Mutations in a nanobody against a chromate resistance protein

Target, the chromate resistance protein from Gordonia: MTEAWVMLVYRVPREPSTPRIAIWRKLRRYGAYQLTDGVVLLPASPRTREQLEWVAEDAVSAGGSGEVWEAAPTNPAELERIRTELQEARGAEYAEIVAEAQHVAEHADPAKQLGALRRRFREITRRDHFPTESRETARQALRTLADQVVEAEPARPS

Starting nanobody, with both chains numbered sequentially: QVQLVETGGGLVQPGGSLRLSCAASGFALKYRDMGWARQVPGKGLEWVSYILGGFMIFYQDSVKGRFTISRDNAKSTVYLQMNSLKPEDTAVYYCATDRREAIDIGEFDSWGQGTQVTVSS

The two are predicted to dock like this:
């Protein structure tokens, strides 16, 4: 099955740097794959198309240009490389959550740190287009931590 | 567990060069946005350079053409090559990374201890 992608081709003036950085931060938040400077890919869906259209508008507002296309790599090996790189990027983020969950009990306020880790987990899942077992591993680490924090807390005043 | 350690600072004459290194551990460098910032005496903290994703490199206007950011993922190290140094480059230089909850541009949430760069006759 050929997998459809949406591709953004954009340009932004080199100066000032702020609009280029803002656009990159949005693309990172969406979990986009950067093929090269000014060319990014997301798996095609109504949501991802809309996200790239917003970035295209940002590029135009910054004095540049942006176009959104539907596209796909013709080489199956290239498609698999892109999917794998996106999976590895999310996997690295989940691994950081797992590692931090193992050390939250040493934190001055473990319940607050658990909340922060849960927020980070949710943010990662929103950009995780090709989930792997690494997501479930992180979810389980947070569940285990939550049980430990609840058992360790004295009764809370209301 | 994220640790960033800067080295390579020192005293140098105007026009000289220094190469700063930032050894990173506790995360996969390849998948992180990385940067350098500096604390100039009497001023606030200011960004110097970003290396975002695999391809996007940005510099503050005052260092453009003189400084070069790079990274070596195999060594988990980020570099800042500083050429044609000026007295106004005197600062404590920090390596930084964004831990993934940044809503605003340039909000780094993990920092090294810093390395002093002094440009003086």
């Amino acid at each position: 099955m050929t997998e459809a992608w949406v591709m953004l081709v954009y340009r932004v003036p080199r100066e000032p740097s702020t609009p280029r950085i803002a656009i990159w931060r949005k693309l990172r938040r969406y979990g986009a794959y950067q093929l090269t400077d000014g060319v990014v890919l997301l798996p095609a869906s109504p949501r991802t198309r809309e996200q790239l259209e917003w970035v295209a508008e940002d590029a135009v507002s910054a004095g540049g240009s942006g176009e959104v296309w539907e596209a796909a790599p013709t080489n199956p090996a290239e498609l698999e490389r892109i999917r794998t790189e996106l999976q590895e990027a999310r996997g690295a983020e989940y691994a950081e959550i797992v590692a931090e969950a193992q050390h939250v009990a040493e934190h001055a306020d473990p319940a607050k740190q658990l909340g922060a880790l849960r927020r980070r987990f949710r943010e990662i899942t929103r950009r995780d287009h090709f989930p792997t077992e690494s997501r479930e591993t992180a979810r389980q680490a947070l569940r285990t931590l939550a049980d430990q924090v609840v058992e360790a807390e004295p009764a809370r005043p209301s | 567990q994220v640790q960033l350690v800067e080295t390579g600072g020192g005293l140098v004459q105007p026009g000289g060069s220094l190469r700063l290194s930032c050894a990173a551990s506790g995360f996969a460098l390849k998948y992180r946005d990385m940067g350098w910032a500096r604390q100039v005496p009497g001023k606030g903290l200011e960004w110097v350079s970003y290396i975002l994703g695999g391809f996007m490199i940005f510099y503050q206007d005052s260092v453009k053409g003189r400084f070069t950011i790079s990274r070596d993922n195999a060594k988990s190290t980020v570099y800042l090559q500083m050429n044609s140094l000026k007295p106004e480059d005197t600062a404590v230089y920090y390596c930084a990374t964004d831990r993934r909850e940044a809503i605003d541009i340039g909000e780094f949430d993990s920092w090294g201890q810093g390395t002093q760069v002094t440009v003086s006759s």

All structures and binding outcomes here are computed predictions, not laboratory measurements.

1. Q: Give a verdict on Y to H at position 31 with A to N at position 102: is predicted binding tighter, looser or the same? A: Far looser than for the starting design, our current lead. In CDR1, Y31 hydrogen-bonds to target E88 and packs against E88, A89 and A92, while A102 in CDR3 only grazes target R28. The variant has no reliable pose. Histidine's smaller, more polar ring may cover the helix poorly, but either mutation could be responsible.

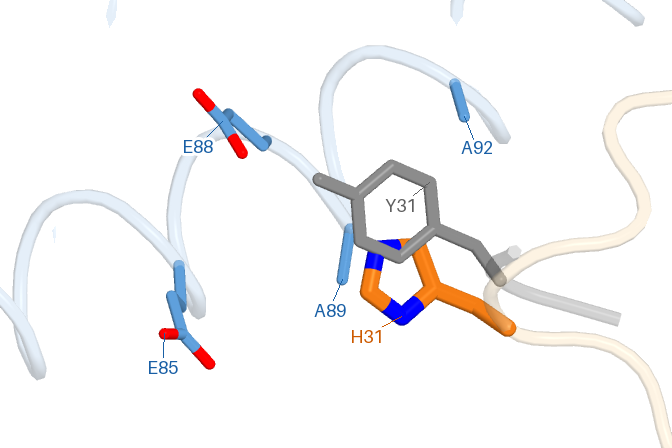
Y to H at position 31 near target E88, A89 and A92, with the old side chain gray, the new one orange and target residues blue. These views use one predicted model apiece and draw its polar contacts as dashes; the text follows the consensus of the predictions, so the two can differ.

2. Q: Consider G to R at position 53. Does it raise, lower or preserve predicted binding? A: It lowers it sharply. G53 in CDR2 just brushes target W24, and the arginine variant cannot be placed with confidence. There may be too little room for a long side chain, or the loop may need glycine's flexibility.

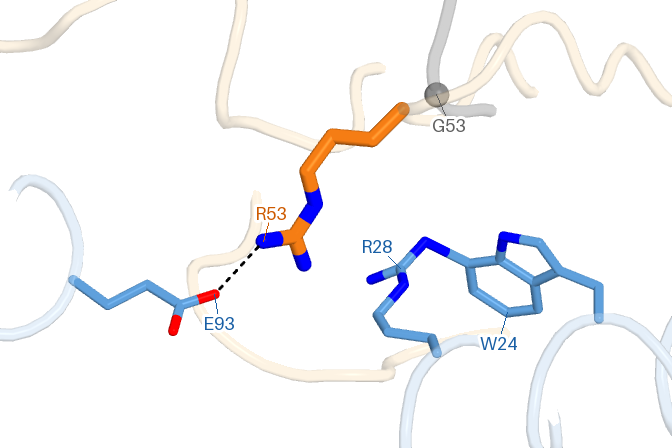
G to R at position 53, with target W24, R28 and E93.

3. Q: Does Y to R at position 31, with I to L at position 105, strengthen or weaken the modelled complex? A: It weakens it. The mutations replace the ring lying on target E88, A89 and A92 and reshape the CDR3 side chain resting on target I21 and A22. Leucine is as hydrophobic as isoleucine but branches farther from the backbone. The new pose is uncertain, and this pair alone cannot separate the two effects.

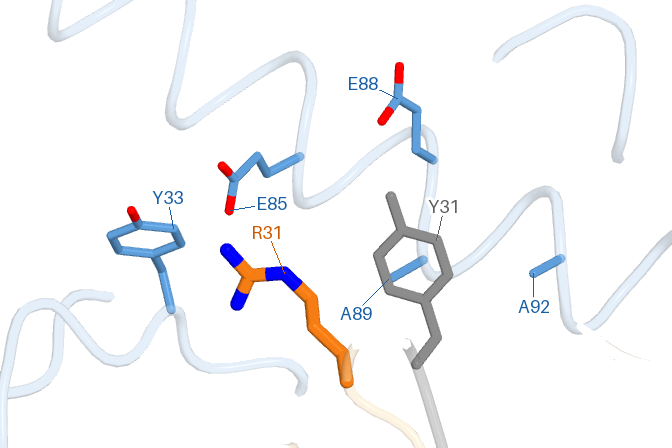
Y to R at position 31, laid onto the earlier design's pose, near target E85, E88, A89 and A92.

4. Q: Would F to T at position 58, with R to K at position 100, be predicted to mature affinity? A: No, predicted affinity erodes. F58 in CDR2 packs against target R20 and I21, whereas the nanobody's R100 hardly reaches target R28. No dependable pose emerges. Lysine keeps the charge, so the lost aromatic surface is the likelier cause, though it is not isolated.

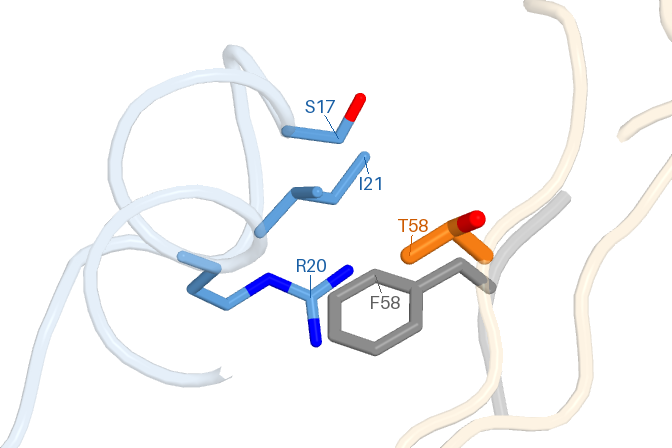
F to T at position 58, with target S17, R20 and I21.

5. Q: True or false: Y to M at position 31 makes the nanobody a weaker predicted binder. A: True, much weaker. Methionine is hydrophobic, but it has neither the ring nor the hydroxyl that Y31 brings to target E88, A89 and A92. With no trustworthy pose to inspect, we can only infer that a flexible chain substitutes poorly for a flat ring.

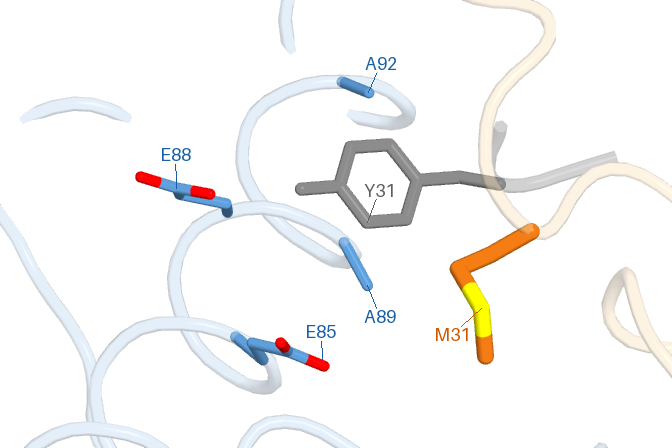
Y to M at position 31, laid onto the earlier design's pose, near target E88, A89 and A92.

6. Q: Is Y to W at position 31, with F to Y at position 58, predicted to bind more tightly or more loosely than the current lead? A: More loosely. Both positions stay aromatic, yet the pose becomes unreliable. Tryptophan may be too bulky against target A89 and A92, or the added hydroxyl at position 58 may sit badly near target I21.

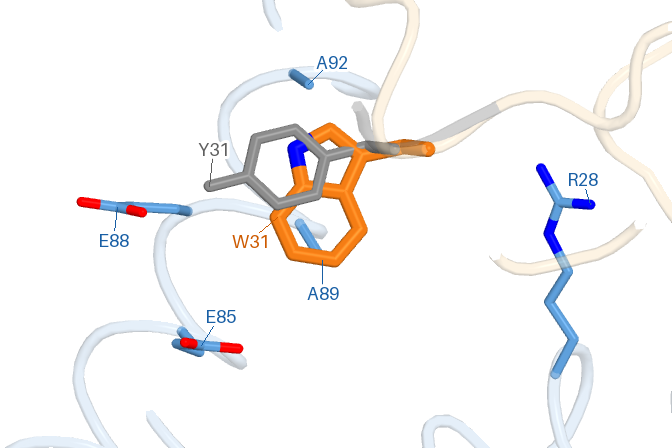
Y to W at position 31, with target R28, E88, A89 and A92.

7. Q: Give a verdict on F to W at position 27: tighter, looser or the same predicted binding? A: Looser. F27 in CDR1 packs against target E96, and the tryptophan variant finds no convincing placement. The larger ring may disturb that contact or the loop's shape, but the contacts do not settle which.

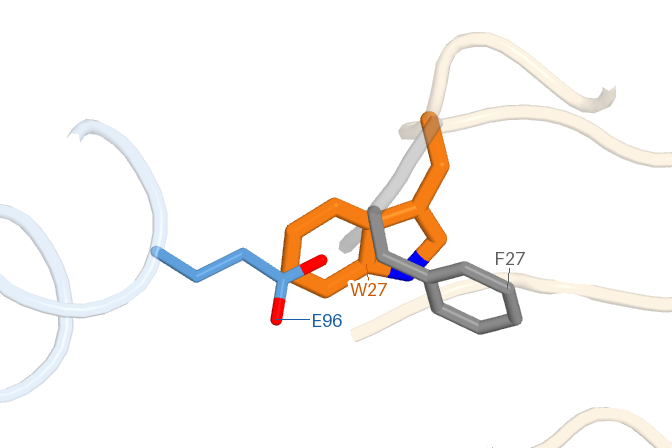
F to W at position 27, with target E96.

8. Q: Consider F to Q at position 58 with R to Y at position 99. Is predicted binding raised, lowered or preserved? A: Lowered, by a wide margin. Glutamine removes the ring on target R20 and I21. Tyrosine removes a positive charge near target R120, but also the one that lets R99 form a salt bridge with target E100. The pose is unresolved, and either loss could matter.

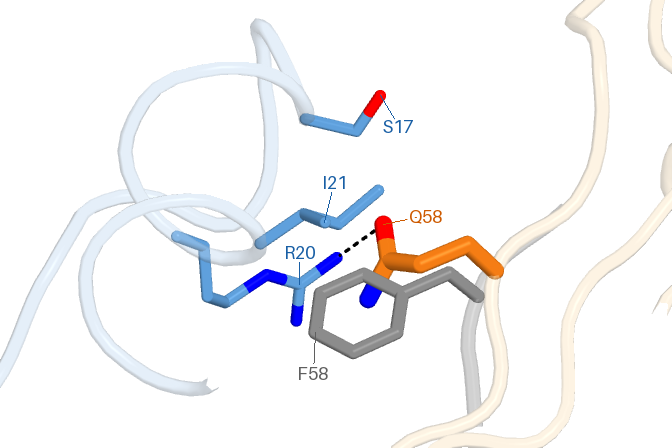
F to Q at position 58, with target S17, R20 and I21.

9. Q: Does Y to R at position 31, on its own, strengthen or weaken the modelled complex? A: It weakens it, so this mutation needs no help from the leucine in variant 3 to do harm. Target E85 and E88 might seem to invite a positive charge, but no reliable pose forms. Charge apparently cannot replace the ring's packing on target A89 and A92.

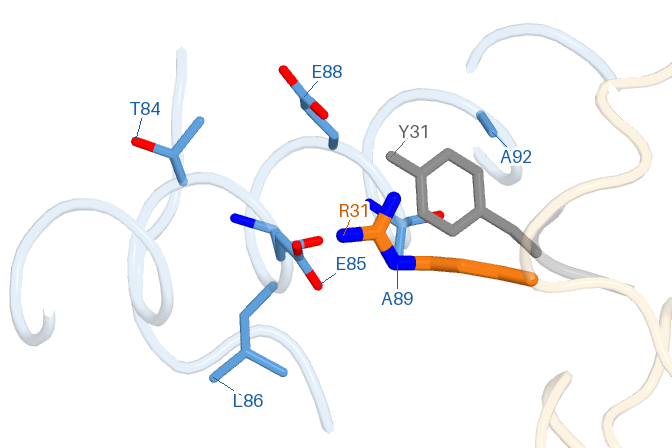
Y to R at position 31, laid onto the earlier design's pose, near target E85, E88, A89 and A92.

10. Q: Would D to I at position 33 count as affinity-maturing in the predictions? A: No, predicted affinity falls. The nanobody's D33 hydrogen-bonds to target W24 and makes a salt bridge with target R28. Isoleucine's side chain can do neither, which probably explains the decline and the uncertain pose.

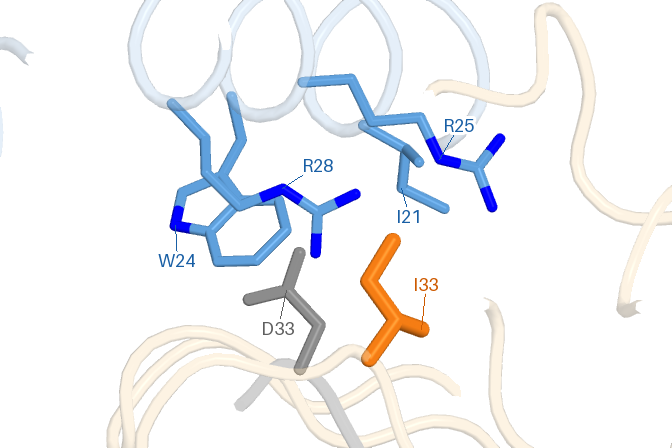
D to I at position 33, with target W24, R25 and R28.

11. Q: True or false: F to A at position 55 weakens predicted binding. A: True. F55 in CDR2 lies against Q34 on a target strand. The alanine variant has no secure pose, and a methyl group presumably covers too little of that surface.

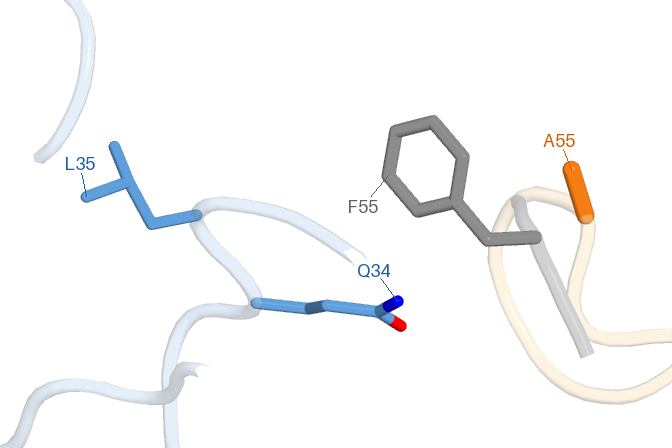
F to A at position 55, with target Q34 and L35.

12. Q: Is R to K at position 99, with R to E at position 100, expected to bind more tightly or more loosely than the current lead? A: Far more loosely. Lysine could in principle keep the salt bridge from R99 to target E100, and glutamate could attract target R28, which the nanobody's R100 only skims. Yet the variant cannot be placed reliably, and the old contacts do not explain the drop.

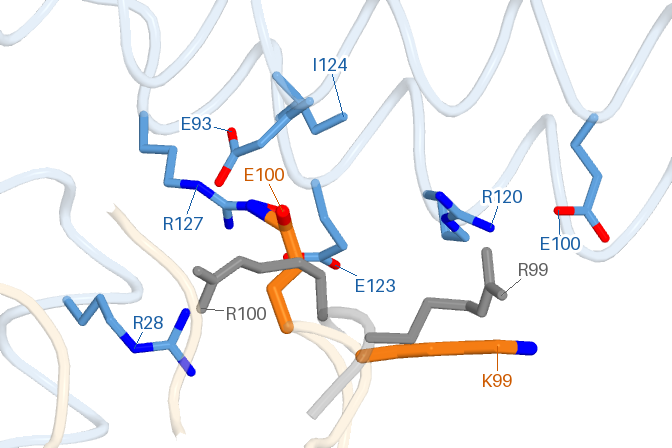
R to K at position 99 and R to E at position 100, with target R28, E100, R120 and R127.

13. Q: Give a verdict on G to R at position 54: tighter, looser or the same predicted binding? A: Tighter, and this variant becomes the current lead. G54 has no consistent target contact, whereas R54 hydrogen-bonds with target Q34, involving the backbone of both residues. This plausibly fastens CDR2 to the target strand. The same mutation fares very differently at position 53, so neighbouring glycines need separate judgments.

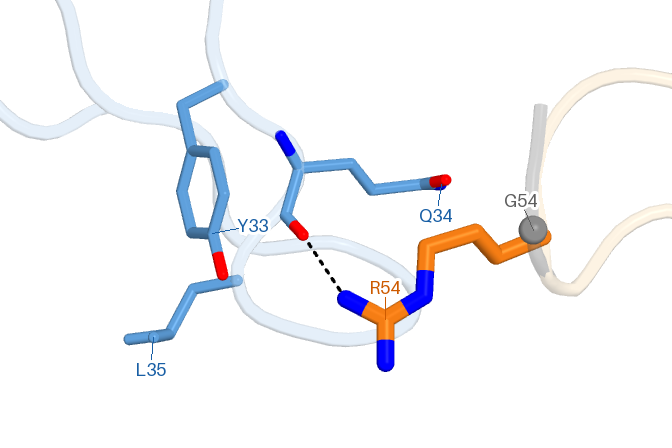
G to R at position 54, with target Y33, Q34 and L35.

14. Q: Consider R to P at position 100 with D to N at position 104. Is predicted binding raised, lowered or preserved? A: Raised, and both mutations join R54 in the current lead. Before the change, the nanobody's R100 presses against target R28, like charge beside like. P100 packs on target R28 and E93, and its backbone hydrogen-bonds to R28. D104 has no lasting contact, but the backbone of N104 bonds to target R25.

Nearby, the backbone of R99 gains a bond to target R28, while the nanobody's E101 packs on target E123 and forms a salt bridge with R127. Less repulsion and a stiffer CDR3 may explain the gain, though neither mutation can be credited alone.

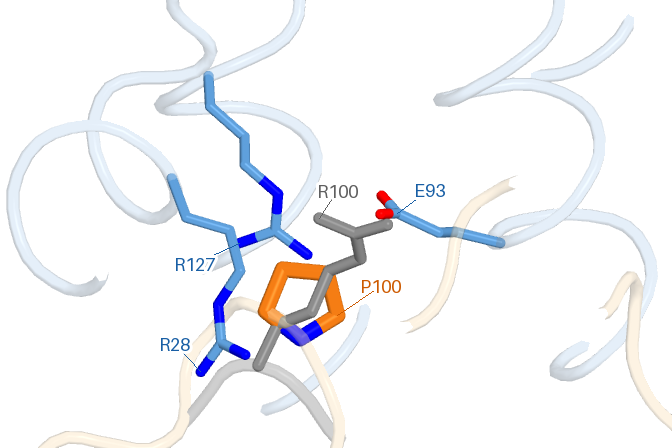
R to P at position 100, with target R28, E93 and R127.

15. Q: Does D to N at position 98 strengthen or weaken the modelled complex? A: It weakens it greatly. D98 forms salt bridges with target R25 and R28, while N98 makes only glancing contact with R28. F27 also loses its packing on target E96, and R99 its backbone bond to R28. Since asparagine is nearly the same size, the negative charge appears to be what matters.

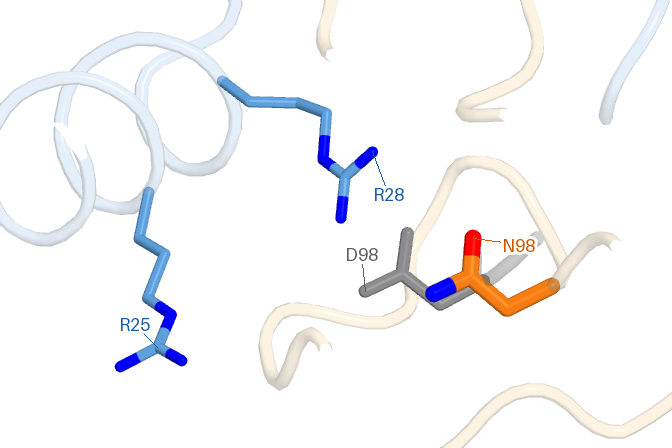
D to N at position 98, with target R25 and R28.

16. Q: Would I to F at position 105 be predicted to mature affinity? A: No, predicted affinity stays about flat, and the current lead keeps isoleucine. I105 packs on target I21, A22 and R25. F105 retains I21 and R25 but gives up A22, while the backbone of the nanobody's A102 gains a hydrogen bond to R25. These shifts may roughly cancel.

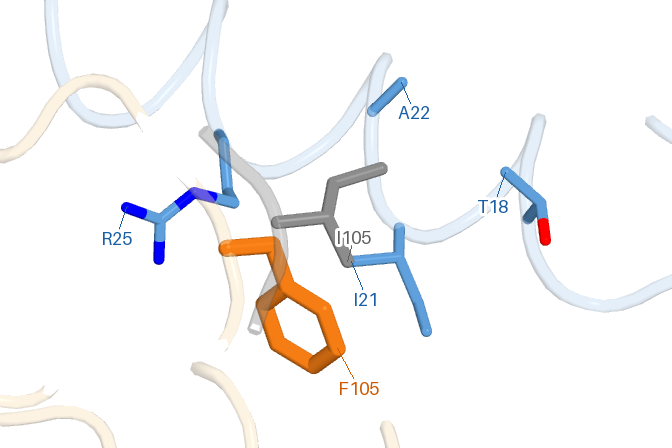
I to F at position 105, with target I21, A22 and R25.

17. Q: True or false: Y to F at position 31, with I to V at position 105, weakens predicted binding. A: False, the variant is predicted to bind more strongly and becomes the current lead. F31 still packs on target E88 and A89, but loses the hydrogen bond to E88 and the contact with A92. V105 keeps target I21 and A22 and lets go of R25. These lost contacts do not explain the gain, and neither mutation is tested alone. The tyrosine hydroxyl does appear dispensable in this setting.

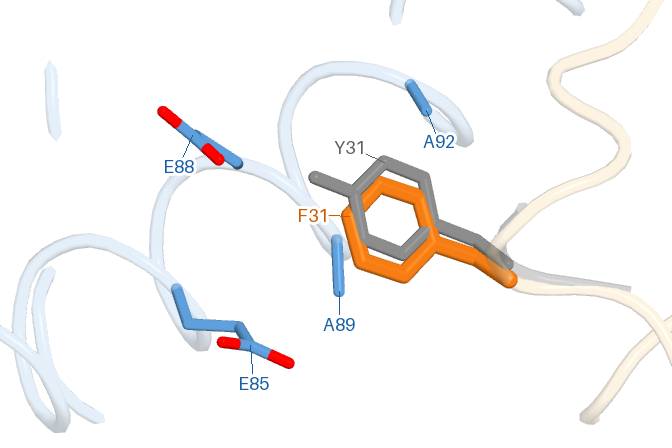
Y to F at position 31, with target E88, A89 and A92.

18. Q: Is A to S at position 102, with G to L at position 106, predicted to bind more tightly or more loosely than the current lead? A: Neither; it does about as well, and the lead is unchanged. The nanobody's A102 lightly touches target R25, R28 and R29, and S102 just brushes the latter two. G106 grazes R25, while L106 makes no consistent target contact. Both positions seem peripheral to the interface.

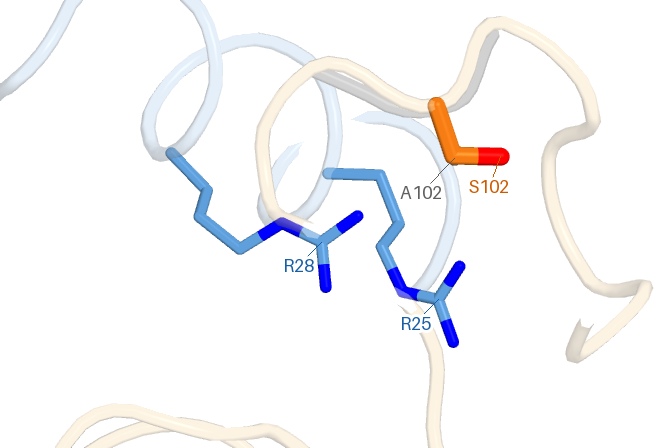
A to S at position 102, with target R25 and R28.

The best design is variant 17, which carries F31, R54, P100, N104 and V105. It has a confidently modelled interface and is predicted to bind far better than the starting nanobody.

Its sequence: QVQLVETGGGLVQPGGSLRLSCAASGFALKFRDMGWARQVPGKGLEWVSYILGRFMIFYQDSVKGRFTISRDNAKSTVYLQMNSLKPEDTAVYYCATDRPEAINVGEFDSWGQGTQVTVSS

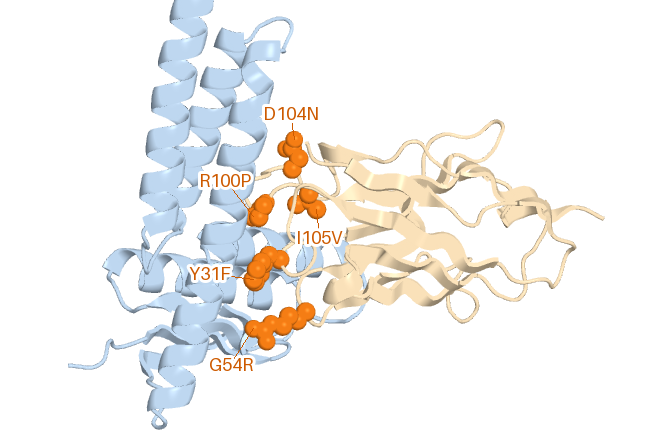
The whole final complex, with the target pale blue, the nanobody pale orange and the side chains that differ from the start as orange spheres.

What does this target want from a binder? The predictions favor acidic side chains at nanobody positions 33 and 98, facing the helix that bears target W24, R25 and R28. In CDR3, they favor P100 and N104 as a pair, with backbone bonds to those arginines and nanobody E101 reaching target R120 and R127. In CDR2, they favor glycine at 53 and arginine at 54, bonded to target Y33 and Q34.

Around these polar contacts, the predictions favor well-fitted hydrophobic groups. Position 31 does best with phenylalanine or tyrosine against target E88 and A89. Phenylalanine suits position 55 on the target strand and position 58 on target R20 and I21, although 58 is only varied in paired mutations. Position 105 accepts valine, isoleucine or phenylalanine against target I21.

The predictions argue against removing the charge at 33 or 98, enlarging the ring at 27, trimming the ring at 55, placing arginine at 53, or replacing the ring at 31 with a flexible chain, even one whose charge complements the target.